Mutations in an antibody Fv designed against Enterocloster acyl carrier protein

The target is acyl carrier protein from Enterocloster: MRDNVFEKVADILRDVLDAPELPVTEDMTMEDVEDWDSVAQMTIMSALESEFKIELSLDKIVAMTSVRSIVDAVMNMKE

Starting Fv, numbered sequentially along each chain: VH: QVQLVQSGAEVKKPGESVKVSCKASGYTFDYHEIHWVRQAPGQGLEWMGWILLMVDLTQYNEKFKGRVTITADKSTSTAYMELSSLRSEDTAVYYCARMRKSHSYWGQGTTVTVSS VL: DIQMTQSPSSLSASVGDRVTITCKASQNIGNNLAWYQQKPGKAPKLLISSASTLQSGVPSRFSGSGSGTDFTLTISSLQPEDFATYFCQQIFLLPSTFGQGTKVEIK

Predicted structure:
Amino acid sequence: MRDNVFEKVADILRDVLDAPELPVTEDMTMEDVEDWDSVAQMTIMSALESEFKIELSLDKIVAMTSVRSIVDAVMNMKE
Amino acid sequence: QVQLVQSGAEVKKPGESVKVSCKASGYTFDYHEIHWVRQAPGQGLEWMGWILLMVDLTQYNEKFKGRVTITADKSTSTAYMELSSLRSEDTAVYYCARMRKSHSYWGQGTTVTVSS
Amino acid sequence: DIQMTQSPSSLSASVGDRVTITCKASQNIGNNLAWYQQKPGKAPKLLISSASTLQSGVPSRFSGSGSGTDFTLTISSLQPEDFATYFCQQIFLLPSTFGQGTKVEIK
């Protein structure tokens, strides 16, 4: 279910970014959140792989720059 | 509450090694980095290295020429810094810290004294 | 490595004085600069992040400005509890580096 994937992605973002009150939206990008830098992104990608039991290729990681694109990529991989 | 609690003071002789621990609580340990920073008496702060736990990445300041090793035990939420081949110049307070662009959290510091 | 040069190394000032500390980076670091306060026997305390963002619980008499290579920490009206050493830190590239510190003493 897309809503369940979205909530898990949002929780990972809040935890990794030390932002428990972050109002995550699908349009949110790395540019919108100060602590969402390339280092945080590496941790987020690895946390997503662990949470959803998937393996992300480099070309998918490069394209996963917004919450929407992250959720879309996870949904596509679980199918 | 985020807390970083470090092991107690150490007295060492030149040539020995020291291993300082940093026990973390109040957050998801695996999702966050740990930096190590030291401060010699009357001196400034010096970054030693870090560990990014989720991807098992470590990086070190080249100044230490392979004498520093940073590890972690995820099951105990504890990070470690080991400094080998100690010299008198390694006498300092050693800190573990979480450092992000917008905030930081610091351990209380561990005094390591290297003397003959 | 990025060199961080603070000035002055120390200063003496009276309560109520405006204090200005500068920090220069050897290359452009954008706004990736932090200011710390450290009192004897204590861990550093973050005052200012991202060159100008005041941390929660830090008095408004503290402010930071600058970007690129030139940065300033200002204490608008020095208080007795502001006796400390102040450090800048760049967080742009590893190894992260600190200025040598500015010791603020009460006259």

All structures and binding outcomes here are computed, not measured.

Trial 1. With heavy Tyr31→Phe and Ser102→Pro, predicted binding suffers badly. In the starting design, heavy Tyr31 rests against target Asp15, Val16 and Ala47, while heavy Ser102 hydrogen-bonds to target Asp35 through backbone and side chain. Proline has neither an amide hydrogen nor a hydroxyl, which may matter, but the variant cannot be placed reliably and neither mutation can be singled out.

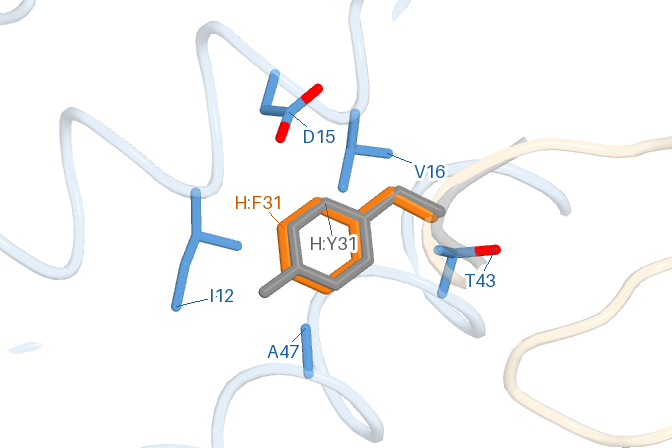
Heavy Tyr31→Phe, with the old side chain gray, the new one orange, and target residues including Asp15, Val16 and Ala47 blue. In every panel, a dashed line is a polar contact in that particular model; a bond that most other predictions lack is treated as absent in the text.

Trial 2. With heavy Tyr31→Gly, heavy Ser102→Tyr and light Ser50→Asn, the Fv is expected to bind far less tightly. The mutations remove the heavy Tyr31 ring and replace two serines that hydrogen-bond to target Asp35 and Glu34. No dependable model of the complex emerges, so the new contacts are unknown.

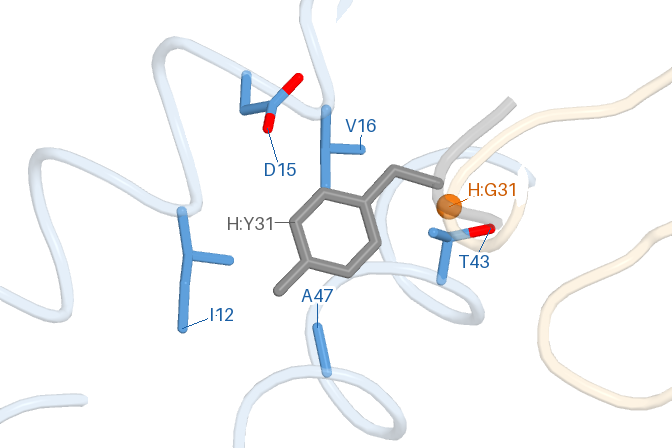
Heavy Tyr31→Gly, overlaid on the starting pose, near target Asp15, Val16 and Ala47.

Trial 3. The heavy Ser102→Tyr variant is predicted to bind much less strongly. Tyrosine touches target Glu34 and Asp35 and hydrogen-bonds to the former, but loses both of serine's bonds to the latter. Heavy Lys101 stops packing against target Glu34, and heavy His103 lets go of target Asp18, suggesting that the ring is too bulky for this stretch of CDR-H3.

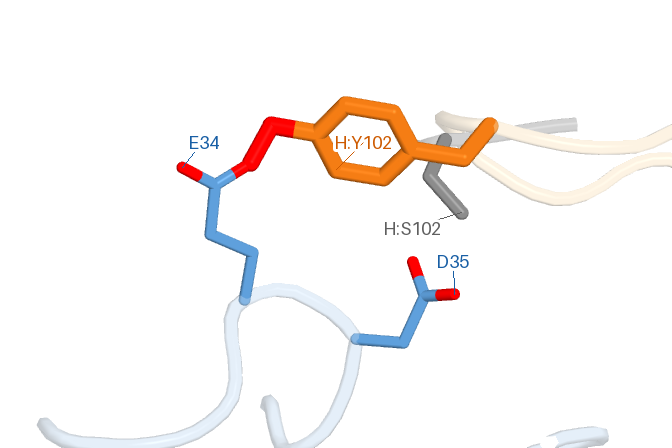
Heavy Ser102→Tyr beside target Glu34 and Asp35.

Trial 4. Placing heavy Thr28→Ser and Tyr31→Pro in the current lead, still the starting design, shifts predicted binding very unfavorably. Serine could in principle keep heavy Thr28's hydrogen bond to target Asp15, whereas proline removes an aromatic ring and constrains CDR-H1. Proline is the likelier cause, though the pose is too uncertain to tell.

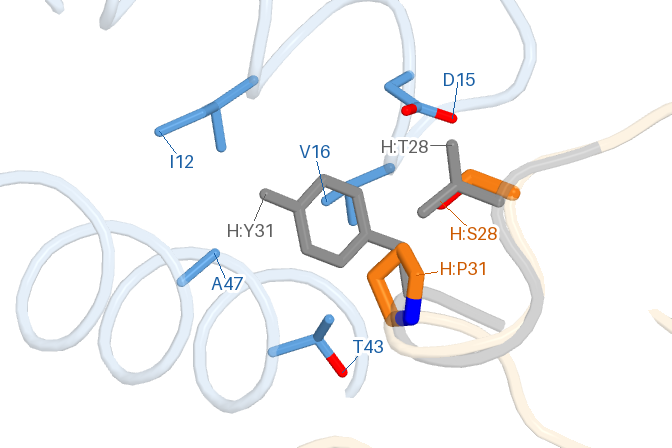
Heavy Thr28→Ser and Tyr31→Pro, overlaid on the starting pose, near target Asp15, Val16 and Ala47.

Trial 5. For heavy Leu52→Ile, heavy Met54→Phe and light Ile91→Leu, modelled binding suffers greatly. Heavy Ile52 only grazes target Val39, where leucine was packed. Heavy Phe54 still covers target Thr43, Ser46 and Ala47 and reaches target Ser50, but the backbone hydrogen bond to target Ser46 disappears, perhaps because the ring holds the loop away. Light position 91 has no lasting target contact in either form.

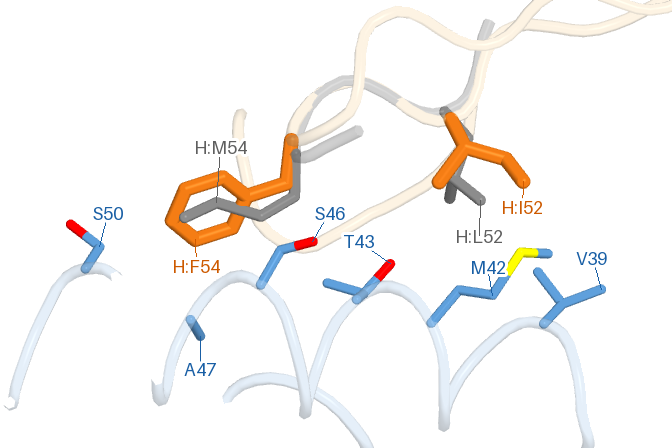
Heavy Leu52→Ile and Met54→Phe with target Val39, Thr43, Ser46, Ala47 and Ser50.

Trial 6. With heavy Ser102→Thr, heavy His103→Lys and light Phe92→Tyr, the Fv is expected to bind more tightly. Heavy Thr102 keeps both hydrogen bonds to target Asp35 and, one methyl larger, adds packing against target Glu34 and Asp35. Heavy Lys103 stays against target Asp18, now hydrogen-bonding to its backbone. Heavy Lys101 gains a salt bridge to target Glu34, and heavy His32 and Tyr105 gain contacts with target Asp18. Light Tyr92 makes no stable target contact. All three mutations carry forward, their separate contributions unknown.

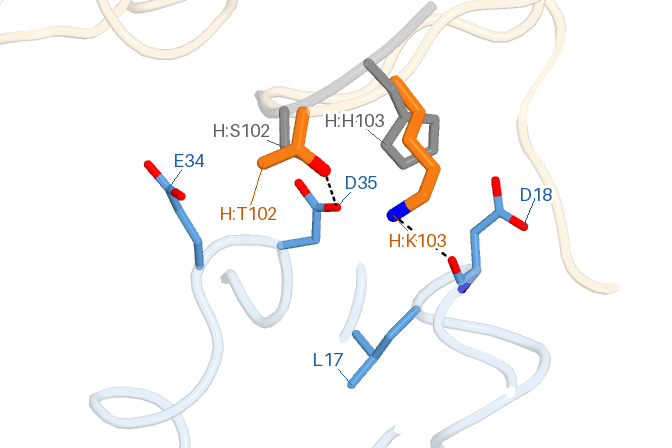
Heavy Ser102→Thr and His103→Lys with target Asp18, Glu34 and Asp35.

Trial 7. The variant with heavy Asp30→Leu and Met54→Ala is predicted to bind more strongly. Heavy Ala54 gives up packing against target Ser46 and Ala47 but retains target Thr43 and the backbone bond to target Ser46. Heavy Leu30 brushes target Thr43, which heavy Tyr31 now also reaches. Heavy His32 loses its bond to target Asp15, and heavy Val55 loosens from target Met42. Less bulk, or less negative charge near an acidic target, may outweigh these losses. Both mutations join the current lead.

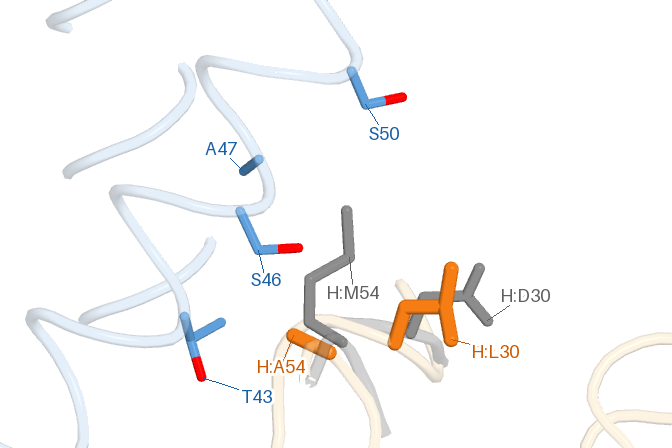
Heavy Asp30→Leu and Met54→Ala near target Thr43, Ser46 and Ala47.

Trial 8. Heavy Arg100→Phe and Lys103→Arg, placed in the current lead, shift predicted binding sharply for the worse. Heavy Phe100 lies against target Asp18 and Asp35 but cannot replace arginine's hydrogen bond to the backbone of target Val16. Heavy Arg103 keeps the salt bridge that lysine now makes with target Asp18, yet loses the bond to its backbone. Losing these backbone anchors and a positive charge plausibly explains the drop.

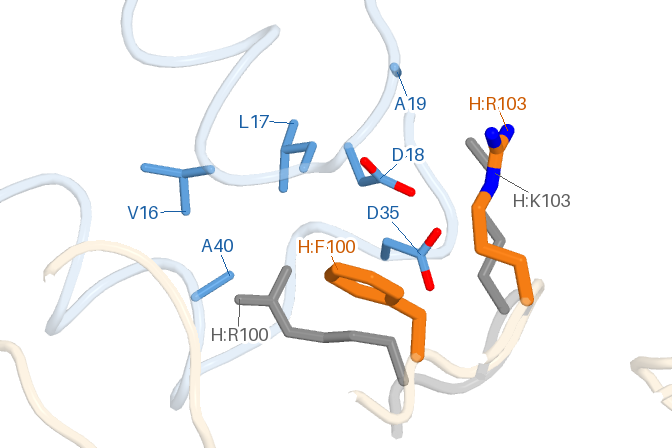
Heavy Arg100→Phe and Lys103→Arg with target Val16, Asp18 and Asp35.

Trial 9. With heavy Tyr31→Phe and light Ser50→Asp, computed binding suffers. Heavy Phe31 meets the same target residues as tyrosine. Light Asp50 replaces a hydrogen bond to target Glu34 with a negative charge close to it, so repulsion is the likelier explanation, although the missing tyrosine hydroxyl could contribute.

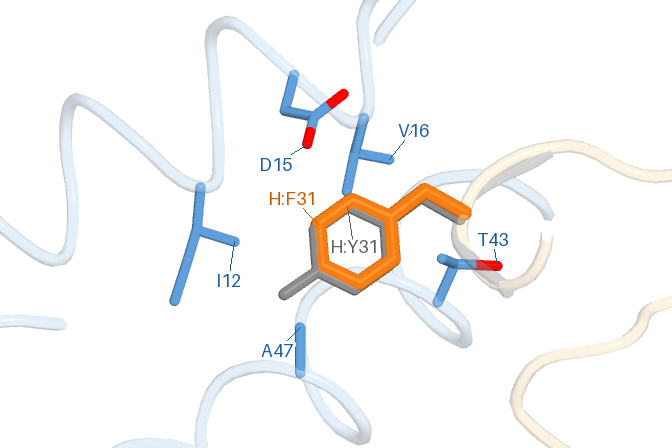
Heavy Tyr31→Phe among target Asp15, Val16, Thr43 and Ala47.

Trial 10. With heavy Arg98→Gly, the Fv is expected to bind far less tightly. Arginine's salt bridge to target Asp18 vanishes, as do heavy His32's packing against target Val16 and heavy Lys103's bond to the target Asp18 backbone. New contacts elsewhere, with target Met42 and Asp35, do not compensate. The arginine seems to both pair with the acid and steady its neighbors.

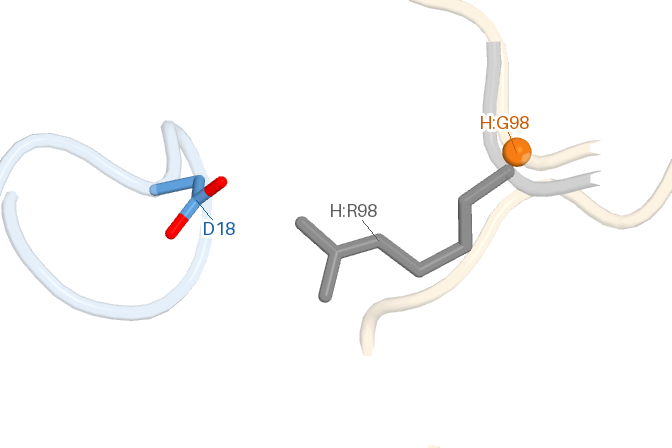
Heavy Arg98→Gly beside target Asp18.

Trial 11. The variant with heavy Val55→Thr and Tyr105→Gly is predicted to bind much less strongly. Heavy position 55 loses only glancing contacts with target Met42 and Ser46. Glycine removes heavy Tyr105's hydrogen bond to target Asp18, and heavy His32 and Lys103 lose the same contacts as in trial 10. This suggests disruption around target Asp18, though neither mutation is tested alone.

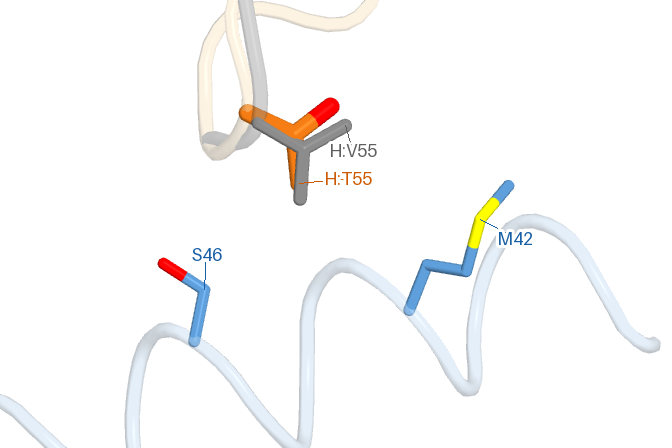
Heavy Val55→Thr near target Met42 and Ser46.

Trial 12. Adding heavy Leu30→Ile, Glu33→Arg and Ala54→Leu to the current lead shifts predicted binding very unfavorably. Beforehand, heavy Leu30 and Glu33 only skim target Thr43 and Val39 respectively, and heavy Ala54 sits against the same helix. Arginine or the new leucine might crowd it, but without a trustworthy pose the contacts cannot explain the result.

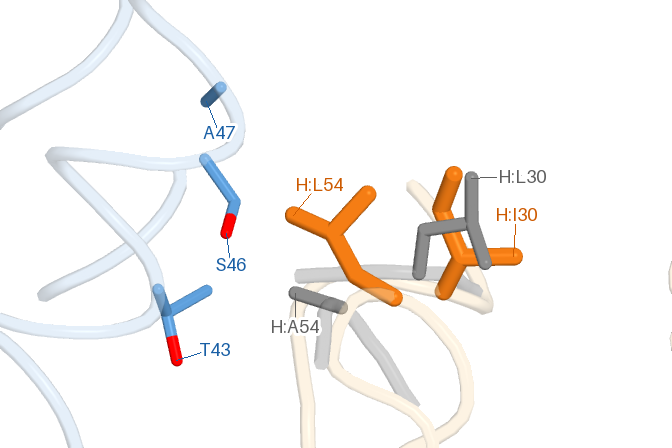
Heavy Leu30→Ile and Ala54→Leu near target Thr43, Ser46 and Ala47.

Trial 13. With heavy Leu52→Ile alone, predicted binding improves. Both isomers pack against target Val39, and heavy Glu33 now joins in, so branching closer to the backbone may give a snugger fit. The mutation is kept. Its presence in trial 5 suggests that the loss there comes from the accompanying mutations or the different background.

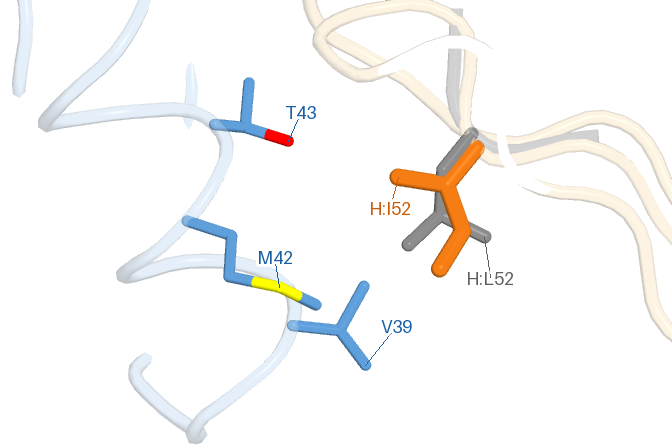
Heavy Leu52→Ile with target Val39, Met42 and Thr43.

Trial 14. With heavy Ala54→Ser, the Fv is expected to bind about as tightly. Serine preserves alanine's contacts and adds a hydrogen bond to target Thr43, which may merely repay the cost of taking its hydroxyl out of water. The current lead keeps alanine.

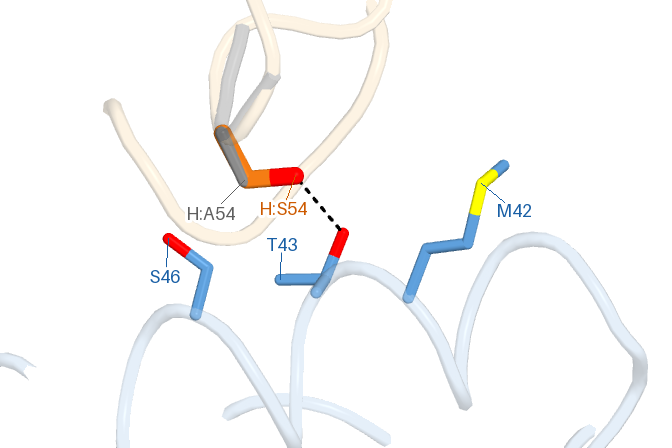
Heavy Ala54→Ser with target Met42, Thr43 and Ser46.

Trial 15. The variant with heavy Tyr31→Gln and Val55→Asp is predicted to bind far less strongly. It removes the ring lying across target Asp15, Val16, Thr43 and Ala47, and introduces a charge where valine grazes target Met42. Either could hurt, but the modelled complex is too uncertain to say which does.

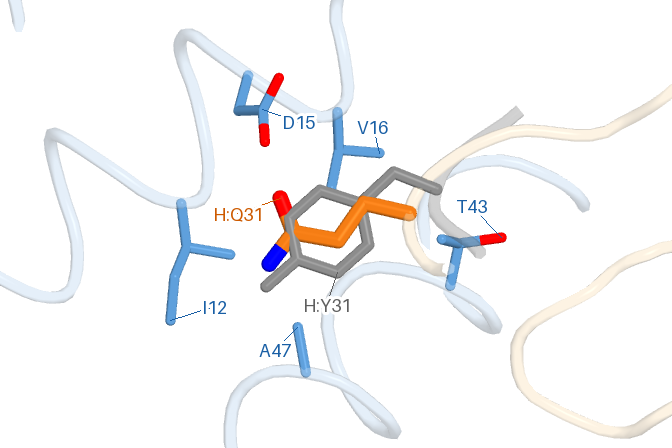
Heavy Tyr31→Gln near target Asp15, Val16, Thr43 and Ala47.

Trial 16. Heavy Arg98→Lys and Lys101→Tyr, placed in the current lead, shift predicted binding steeply downward. Heavy Lys98 still pairs with target Asp18, but heavy Lys103 no longer does. Heavy Tyr101 gains packing and a hydrogen bond at target Asp37 while giving up the salt bridge to target Glu34. The new contacts appear to be a poor exchange for charge pairs.

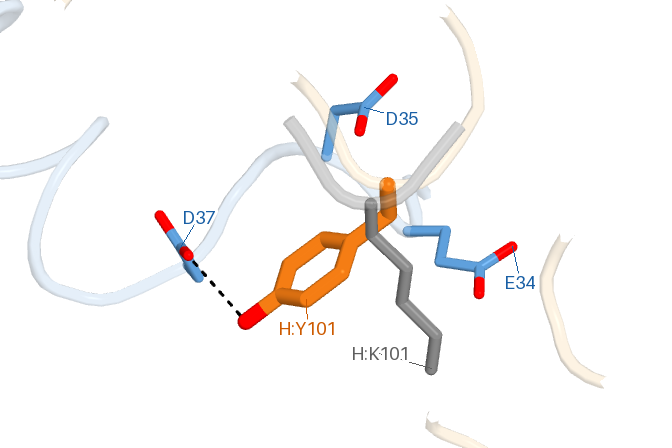
Heavy Lys101→Tyr with target Glu34, Asp35 and Asp37.

The best design is that of trial 13, carrying heavy Asp30→Leu, Leu52→Ile, Met54→Ala, Ser102→Thr and His103→Lys, plus light Phe92→Tyr. Its interface is confidently modelled, and it is predicted to bind far better than the starting design.

Final Fv: VH: QVQLVQSGAEVKKPGESVKVSCKASGYTFLYHEIHWVRQAPGQGLEWMGWIILAVDLTQYNEKFKGRVTITADKSTSTAYMELSSLRSEDTAVYYCARMRKTKSYWGQGTTVTVSS VL: DIQMTQSPSSLSASVGDRVTITCKASQNIGNNLAWYQQKPGKAPKLLISSASTLQSGVPSRFSGSGSGTDFTLTISSLQPEDFATYFCQQIYLLPSTFGQGTKVEIK

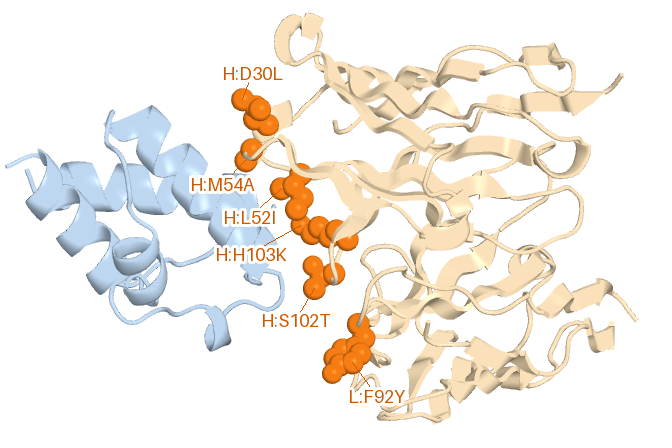
The final complex, with the target pale blue, the Fv pale orange and the mutated side chains as orange spheres.

The predictions favor positive charges and hydrogen-bond donors facing the target's acidic loops. Heavy Arg98, Lys103 and Tyr105 engage target Asp18, heavy Lys101 and light Ser50 engage target Glu34, and heavy Arg100 bonds to the backbone of target Val16. Heavy position 102 suits a small hydroxyl residue, threonine in the best design, that preserves the bonds to target Asp35.

Against the helices, they favor close packing without excess bulk. Heavy Trp50, Ile52 and Glu33 gather around target Val39, and alanine or serine at heavy position 54 fits beside target Thr43 and Ser46. Heavy Thr28 and His32 hydrogen-bond to target Asp15, and the ring of heavy Tyr31 spans target Val16 and Ala47. That ring seems worth keeping, though it is never changed alone.

The clearest things to avoid are tyrosine at heavy position 102 and removal of the heavy Arg98 side chain. Combined mutations also argue, less directly, against an acid at light position 50, aromatics in place of the basic CDR-H3 residues, loss of heavy Tyr105, and large side chains at heavy position 54.